# Antibody substitutions against a PemK/MazF-like toxin

The target was a PemK-like, MazF-like toxin from a type II toxin-antitoxin system of Pseudomonadota. Its site consisted mainly of two loops, one rich in charged residues and the other in proline.

Target sequence: MAIDLPQSGQVIRYSYLWHDEYGRGLEEGRKDRPCAVILALARDDGETQVVVLPITHSPPSDPSHAVAIPAATKQRLGLDDLPSFIVLTEANRFFWPGPDLRPFETDAGSRVVYGLLPRKLFLEVRDRFVQLARAGRAGFVPRSE

Starting antibody Fv: VH: QVQLQESGPGLVKPSETLSLTCTVSGFSLNDRRLHWVRQAPGKGLEWLGVIRSGGRTNYNTPFTSRLTISVDTSKNQFSLKLSSVTAADTAVYYCARLLRTGKNHWGQGTLVTVSS VL: EIVLTQSPDFQSVTPKEKVTITCRASQSVYRFYHWYQQKPDQSPKLLIKHGSTRQSGIPSRFSGSGSGTDFTLTINSLEAEDAATYYCQQAYSNIVTFGQGTKLEIK

Folding the sequences together gives this model.
Amino acid sequence: MAIDLPQSGQVIRYSYLWHDEYGRGLEEGRKDRPCAVILALARDDGETQVVVLPITHSPPSDPSHAVAIPAATKQRLGLDDLPSFIVLTEANRFFWPGPDLRPFETDAGSRVVYGLLPRKLFLEVRDRFVQLARAGRAGFVPRSE
Amino acid sequence: QVQLQESGPGLVKPSETLSLTCTVSGFSLNDRRLHWVRQAPGKGLEWLGVIRSGGRTNYNTPFTSRLTISVDTSKNQFSLKLSSVTAADTAVYYCARLLRTGKNHWGQGTLVTVSS
Amino acid sequence: EIVLTQSPDFQSVTPKEKVTITCRASQSVYRFYHWYQQKPDQSPKLLIKHGSTRQSGIPSRFSGSGSGTDFTLTINSLEAEDAATYYCQQAYSNIVTFGQGTKLEIK
């Protein structure tokens, strides 16, 4: 399967590793989940660095720590119909197309990308994540390093 | 320190089930990639399968009908069962923790002979 | 599945010479592959991870190169203790595969 270059705002299927799992020495997530690509940066060495945020059904205890995904967006992306949230307080960082990408099957073949977030939602998620990260309130987990 | 140690009978009769246990320490058993690899005498390494986080398994294709890998977290063990063995299953069996980051821990291996 | 083919299967080599072992994958594994050394009656020992990262305690005469489908392990000045069987292993897929092995002997 050929895997296209990543694009900021994409939602991908990924074996996300939670920050507390990483701190306990774990190297693989317990399940595959949708994740939002916040950054896709081509580097001079030919590698593309990607930062992804996890999508979960667990509502945040602090509303400022997550963004709800509208039901219409979830339907368009082919995600389930349960309430979902993009978590802003942690991310995974890896070089594309790292071994934690999880292909799924569609009528058009095997894919790793569900689709794009709406531009307004993406900008809100990115800007709020950057704000938390600059304040030292977002944790990064390296996956390819 | 991470440690893995294989145990089980060294002799198994044809058509029976080969059962091996790997006792582990130094990491959480529920959340690790744990592999079985074997090596027939004079031959190369042959990967059998893995049990991953969440109890998910992947098996090498020739073994999908005969192989079961499972975990017992209360005993810090994971296990291999290989049914309907023949002399072709004679090998040194290794348990291993092979992480995608390249960290690597192997047991010392245990020889299993399939013979009448 | 991702097939790894090593070359050569066997090589008899003179100490101090340069040895090159190749591994070819049936599809790209990018840099997510490893090299192992195995001596008789021992477990495999990881030499180089992710194509080129030498493990702690591995002599500098060992180096790895290549990404994608074609990989090379180089031993720049062979020593007697390097007589062993060498394996490549891809770490990209959940279905793990090893190359068939390359046995090195000392002349």
């Amino acid at each position: 399967m050929a895997i296209d270059l990543p694009q900021s705002g994409q939602v991908i299927r990924y074996s996300y590793l939670w920050h507390d799992e990483y701190g306990r020495g774990l190297e693989e997530g317990r399940k595959d989940r949708p994740c939002a690509v916040i950054l896709a940066l081509a580097r001079d060495d030919g590698e593309t660095q990607v930062v992804v945020l996890p999508i979960t059904h667990s509502p945040p205890s602090d509303p400022s720590h997550a963004v709800a995904i509208p039901a219409a967006t979830k339907q368009r992306l082919g995600l389930d119909d349960l309430p979902s949230f993009i978590v802003l307080t942690e991310a995974n960082r890896f070089f594309w197309p790292g071994p934690d990408l999880r292909p799924f099957e569609t009528d058009a073949g095997s894919r790793v990308v569900y689709g794009l977030l709406p531009r307004k939602l993406f900008l809100e998620v990115r800007d709020r994540f950057v704000q938390l990260a600059r304040a030292g309130r977002a944790g990064f987990v390296p996956r390819s390093e | 320190q991470v440690q893995l140690q294989e145990s089980g009978p060294g002799l198994v009769k044809p058509s029976e089930t080969l059962s091996l246990t790997c006792t582990v320490s130094g990491f959480s058993l529920n959340d690790r990639r744990l592999h079985w690899v074997r090596q027939a005498p004079g031959k190369g390494l042959e990967w059998l399968g893995v049990i991953r986080s969440g109890g998910r398994t992947n098996y090498n294709t020739p073994f999908t009908s005969r192989l079961t890998i499972s975990v017992d977290t209360s005993k810090n063990q994971f296990s291999l069962k290989l049914s309907s063995v023949t002399a072709a299953d004679t090998a040194v069996y290794y348990c291993a923790r092979l992480l995608r980051t390249g960290k690597n821990h192997w047991g010392q291996g245990t020889l299993v002979t399939v013979s009448s | 599945e991702i097939v790894l083919t090593q070359s050569p299967d066997f090589q008899s080599v003179t100490p101090k010479e340069k040895v090159t072992i190749t591994c070819r994958a049936s599809q790209s594994v990018y840099r997510f592959y490893h090299w192992y050394q195995q001596k008789p009656d021992q477990s495999p020992k990881l030499l180089i991870k992710h194509g080129s990262t030498r493990q702690s305690g591995i002599p500098s005469r060992f180096s790895g190169s290549g990404s994608g489908t074609d990989f090379t392990l180089t031993i720049n000045s062979l020593e007697a203790e390097d007589a062993a069987t060498y394996y490549c292993q891809q770490a990209y897929s959940n279905i793990v595969t090893f190359g068939q092995g390359t046995k090195l002997e000392i002349k």

All structures and binding effects here were computed, not measured. Antibody residues are labelled heavy or light and numbered sequentially along each chain; unlabelled residues belong to the target.

Initially, heavy-chain arginines paired with E28, D32 and D100, while light-chain aromatics lay against P97 to P99. Each mutant was built from, and compared with, the best design so far, called the template.

## The charged loop and the proline patch

The first mutant combined heavy R56D and light Y92F. Heavy R56 had formed salt bridges with E28 and D32 and hydrogen-bonded to the G29 backbone; light Y92 had rested on P99. The predicted effect was negative. No reliable pose emerged, but an aspartate facing acidic residues could plausibly have been repelled.

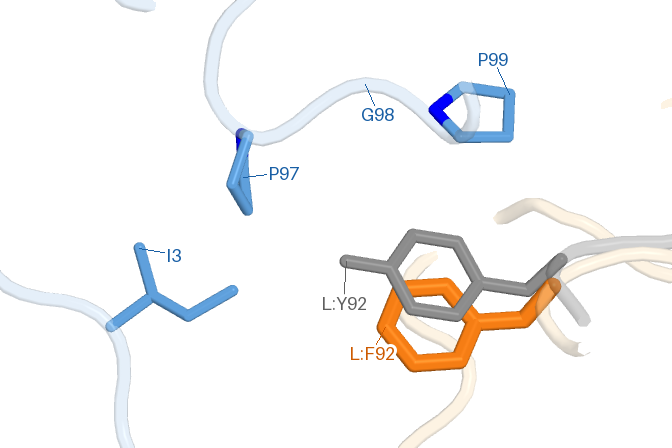
Light Y92F overlaid on the template's pose near P97 and P99, with the old side chain gray, the new one orange and target residues blue. These views use one predicted model apiece and draw its polar contacts as dashes; the text counts only contacts that most of the models share.

Next came heavy D31R with heavy N58E. The aspartate had touched L26 and paired with R30, whereas the asparagine had no steady partner. This mutant was predicted to bind far more weakly. Its placement was uncertain, so contacts could not explain the loss.

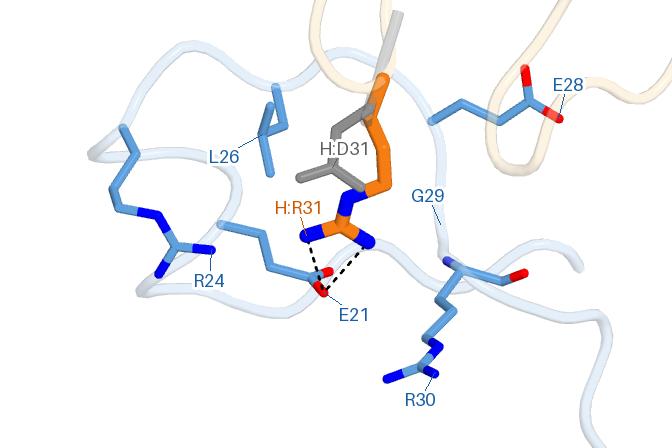
Heavy D31R beside E21, L26 and R30.

Heavy D31R, heavy R56Q and light Y92L together replaced residues that had contacted L26 and R30, the acidic pair E28 and D32, and P99, respectively. The combination was predicted to be beneficial and became the template. Heavy R31 formed a salt bridge with E21, lay along L26 and E28 to R30, and hydrogen-bonded to the loop's backbone. Heavy Q56 only grazed D32, and light L92 sat on P97. Heavy R32 gained a salt bridge with E27, while heavy R52 lost its bridge to E28. A closer fit along the charged loop may have helped, though this mutant isolated no substitution.

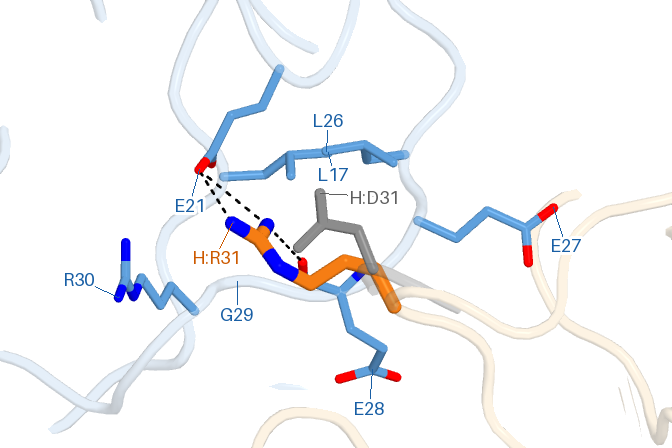
Heavy D31R with E21 and the loop from L26 to R30.

## Around CDR-L1 and CDR-H1

Light R31K and light N94S replaced an arginine that had paired with E47 and leaned on F95, and an asparagine that had brushed P99 and R102. The pair was expected to hurt badly. Without a dependable pose, the loss could not be traced to either seemingly conservative change.

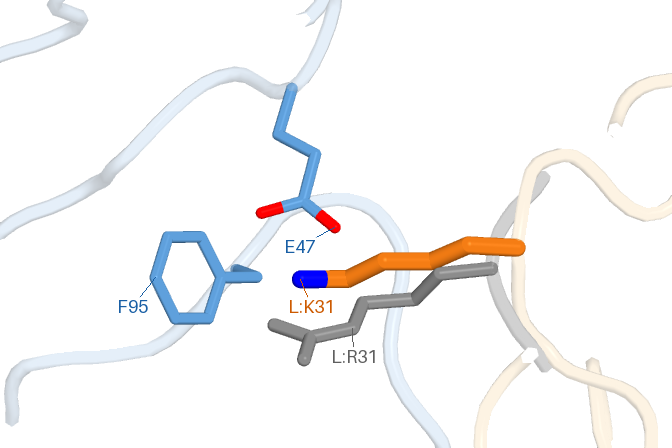
Light R31K overlaid on the template's pose, beside E47 and F95.

Heavy R31N and heavy R32Y removed neighbouring arginines, which had paired with E21 and E27 and held the loop's backbone. The predicted effect was strongly negative, and the complex could not be modelled confidently. Losing positive charge beside these glutamates was a likely cause.

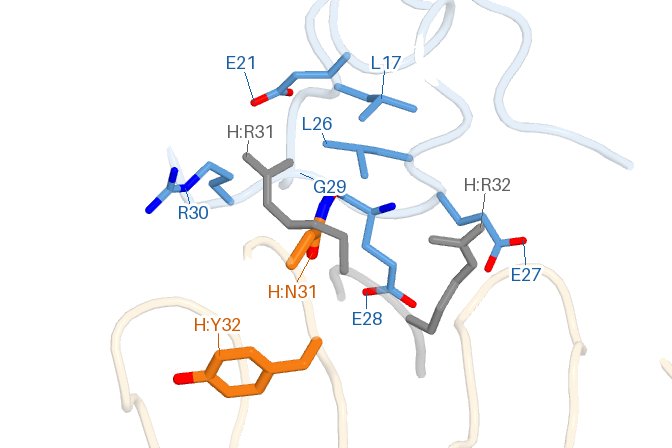
Heavy R31N and heavy R32Y near E21, E27 and E28.

Heavy R31D alone restored the starting residue where arginine had reached E21 and lined the loop. Much weaker binding was predicted. No convincing pose resulted, but the single substitution showed that this template depended on heavy R31, probably for its reach and charge.

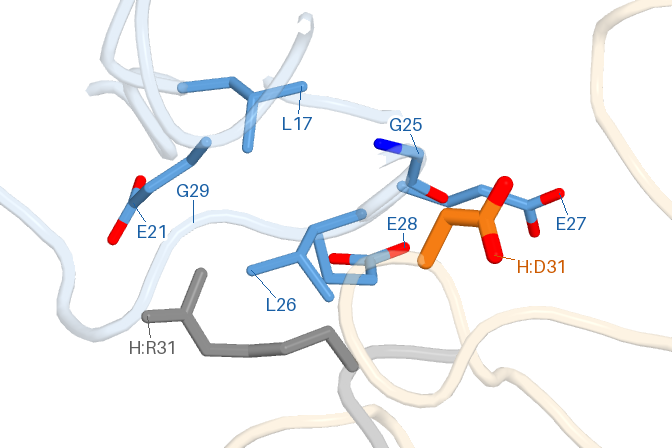
Heavy R31D overlaid on the template's pose, near E21 and G25 to G29.

## The heavy chain along the charged loop

Heavy Q56L changed a glutamine at the fringe of D32. It was predicted to be neutral and was not kept. The leucine found no steady contact, although heavy R52 regained its salt bridge with E28. Apparently neither uncharged side chain contributed much here.

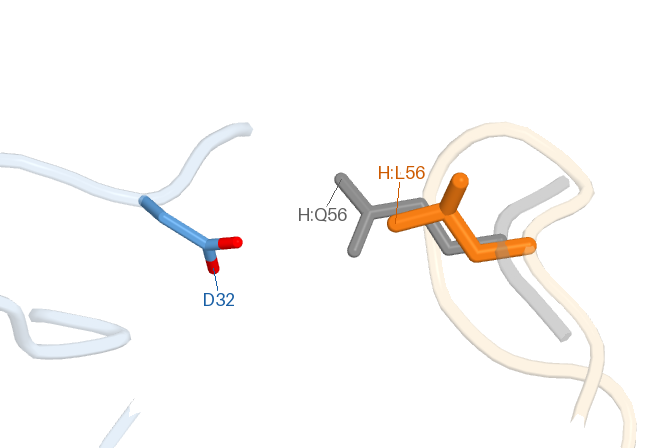
Heavy Q56L beside D32.

Heavy R31N was then paired with light N94S, replacing the partner of E21 and a marginal neighbour of P99 and R102. The mutant was predicted to be strongly deleterious, and its pose was unresolved. This fitted a need for heavy R31, though the light-chain substitution may also have contributed.

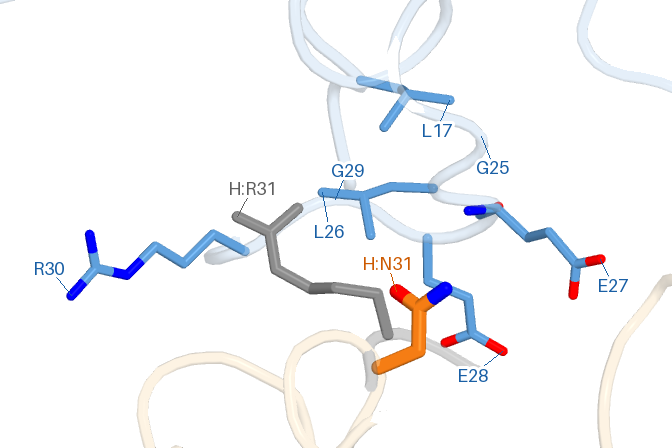
Heavy R31N near L17 and G25 to R30.

Another mutant carried heavy R32P, heavy S53G and heavy R100K. Heavy R32 had engaged G25 and E27, heavy S53 had contacted E28 and G29, and heavy R100 had paired with E28 and D100. Binding was predicted to be far weaker, with no trustworthy placement. Proline and glycine might have disturbed the antibody's loops, while lysine offered fewer hydrogen bonds than arginine.

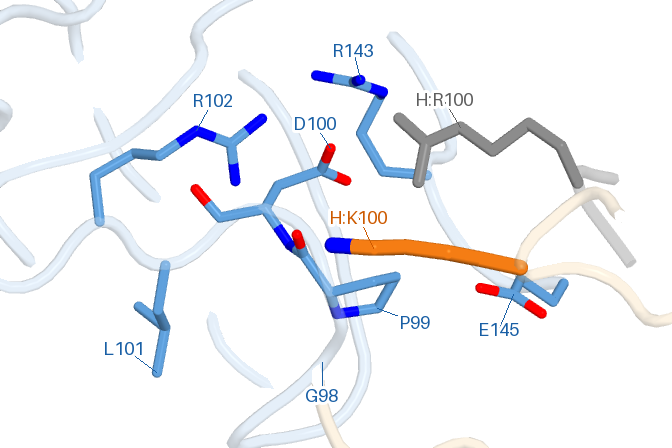
Heavy R100K overlaid on the template's pose, near D100, R102 and R143.

## The light chain and the nonpolar patch

Light Y30K and light S93I replaced a tyrosine that had covered P97 and hydrogen-bonded to the I3 backbone, and a serine that had scarcely reached P99. Together they were expected to hurt severely. The pose was uncertain, but a charged lysine probably suited this nonpolar surface less than an aromatic ring did.

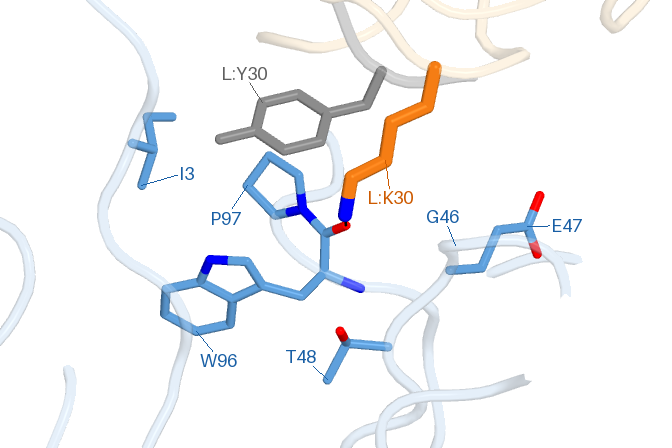
Light Y30K near I3, W96 and P97.

Light S93I was next tested alone, changing only the serine at the edge of P99. This mutant was predicted to bind much more tightly and became the template. The isoleucine packed against L101 and P103, and further contacts appeared between heavy R33 and P99, heavy R52 and R102, and light Q27 and A2. The larger side chain probably covered hydrophobic surface beyond serine's reach. By inference, light Y30K had caused the preceding loss.

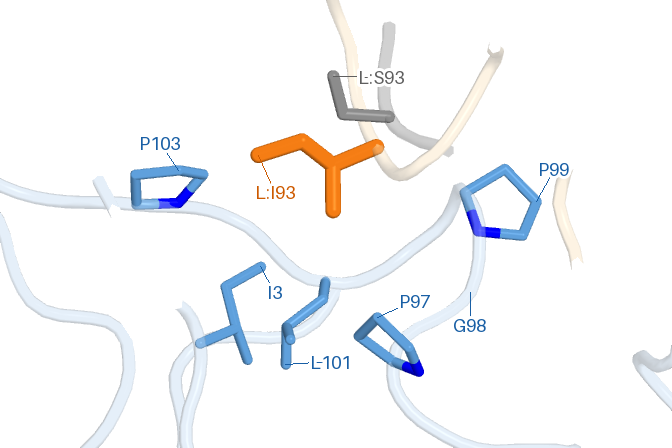
Light S93I among I3, P99, L101 and P103.

## Both chains across the site

Heavy Q56R and light Q27L replaced glutamines that had, respectively, grazed D32 and hydrogen-bonded to the A2 backbone. The predicted effect was positive, and both were carried into the template. Heavy R56 paired with D32, lay against K31 and hydrogen-bonded to the backbones of G29 and R30. Light L27 covered M1 and A2. Salt bridges also formed from heavy R33 to D100 and heavy R52 to E28. Charge pairing, nonpolar packing or both could have supplied the gain.

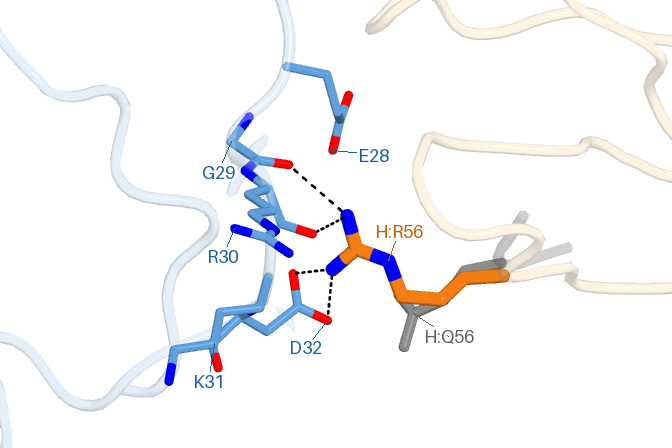
Heavy Q56R beside the stretch from E28 to D32.

Heavy R31D, heavy R33F and light I93S were combined. Heavy R31 had paired with E21, heavy R33 with E28 and D100, and light I93 had by then settled against I3 and P103. The set was predicted to be highly deleterious. Heavy D31 contacted only L26 and R30, heavy F33 lay on E27 and E28 without balancing their charge, and light S93 hardly met P99. Heavy R32 also lost E27. Both electrostatics and packing probably suffered.

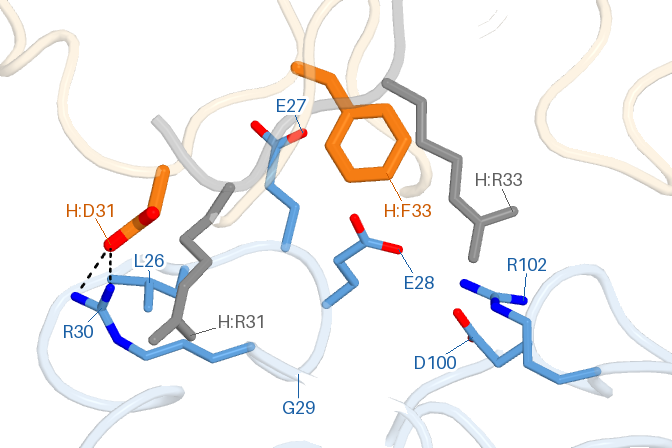
Heavy R31D and heavy R33F near L26 to R30 and D100.

Heavy R52F accompanied light R31K. The heavy-chain arginine had bridged to E28 and D32 beside the positively charged R102; the light-chain one had engaged E47 and F95. Predicted binding was essentially unchanged, and the template stayed. Heavy F52 still packed against E28 and R102, while light K31 touched E47 without a salt bridge. Relief of repulsion from R102 may have offset the lost pairings. The tolerance of lysine cast suspicion on light N94S in their earlier combination, although the template had since changed.

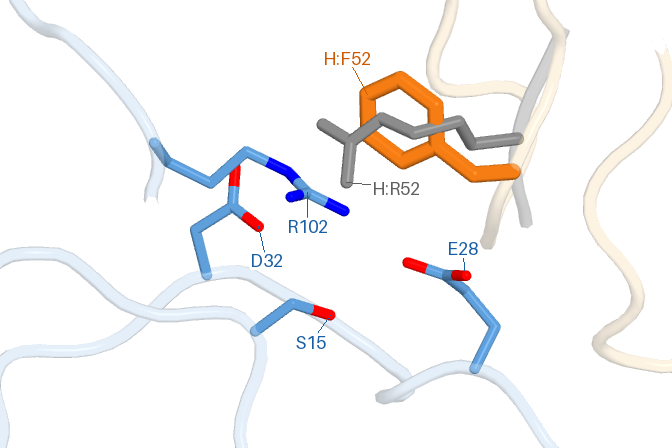
Heavy R52F among E28, D32 and R102.

Heavy R32N, heavy R52I and light F32N replaced, in turn, the partner of G25 and E27, the partner of E28 and D32, and a ring lying across W96 to G98. A large negative effect was predicted. The new side chains merely skimmed the target, and light R31 lost F95. The smaller residues probably left the interface poorly filled, though their separate costs remained unknown.

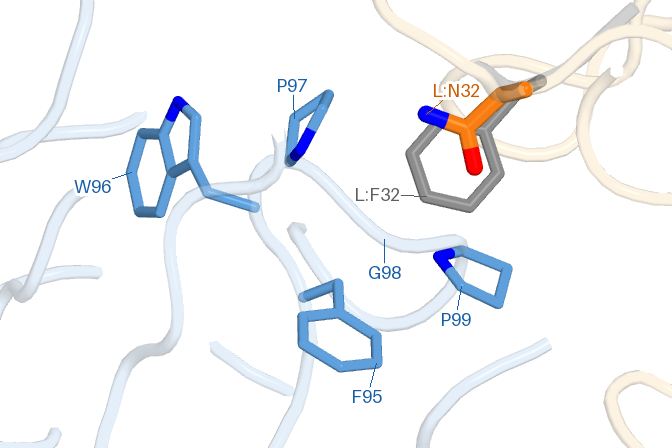
Light F32N beside the stretch from F95 to P99.

## The whole interface

The best design carried heavy D31R, light Q27L, light Y92L and light S93I, with heavy position 56 back at its original arginine. It was predicted to bind far more tightly than the start, through a confidently modelled interface.

Final sequence: VH: QVQLQESGPGLVKPSETLSLTCTVSGFSLNRRRLHWVRQAPGKGLEWLGVIRSGGRTNYNTPFTSRLTISVDTSKNQFSLKLSSVTAADTAVYYCARLLRTGKNHWGQGTLVTVSS VL: EIVLTQSPDFQSVTPKEKVTITCRASLSVYRFYHWYQQKPDQSPKLLIKHGSTRQSGIPSRFSGSGSGTDFTLTINSLEAEDAATYYCQQALINIVTFGQGTKLEIK

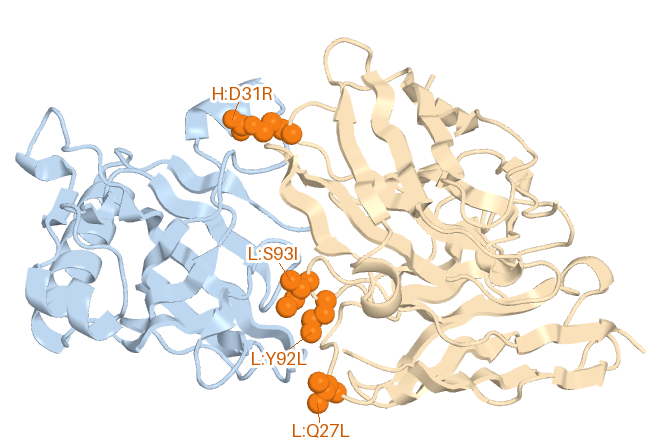
The final complex, with the target pale blue, the antibody pale orange and side chains differing from the start as orange spheres.

The predictions favored long, positive heavy-chain side chains against the acidic residues. The clearest case was heavy R31 at E21. Combined substitutions also supported heavy R32 at E27, heavy R33 and heavy R100 at E28 and D100, and heavy R56 at D32. Heavy position 52, beside R102, appeared to accept an aromatic ring.

On the light chain, they favored nonpolar cover for the target's N-terminus and proline-rich loop: light I93 above all, and less certainly aromatics at light positions 30 and 32 and leucines at 27 and 92. They argued against acids at heavy positions 31 and 56, against small or charged replacements for those aromatics, and tentatively against changing light N94, which ended up hydrogen-bonded to R102.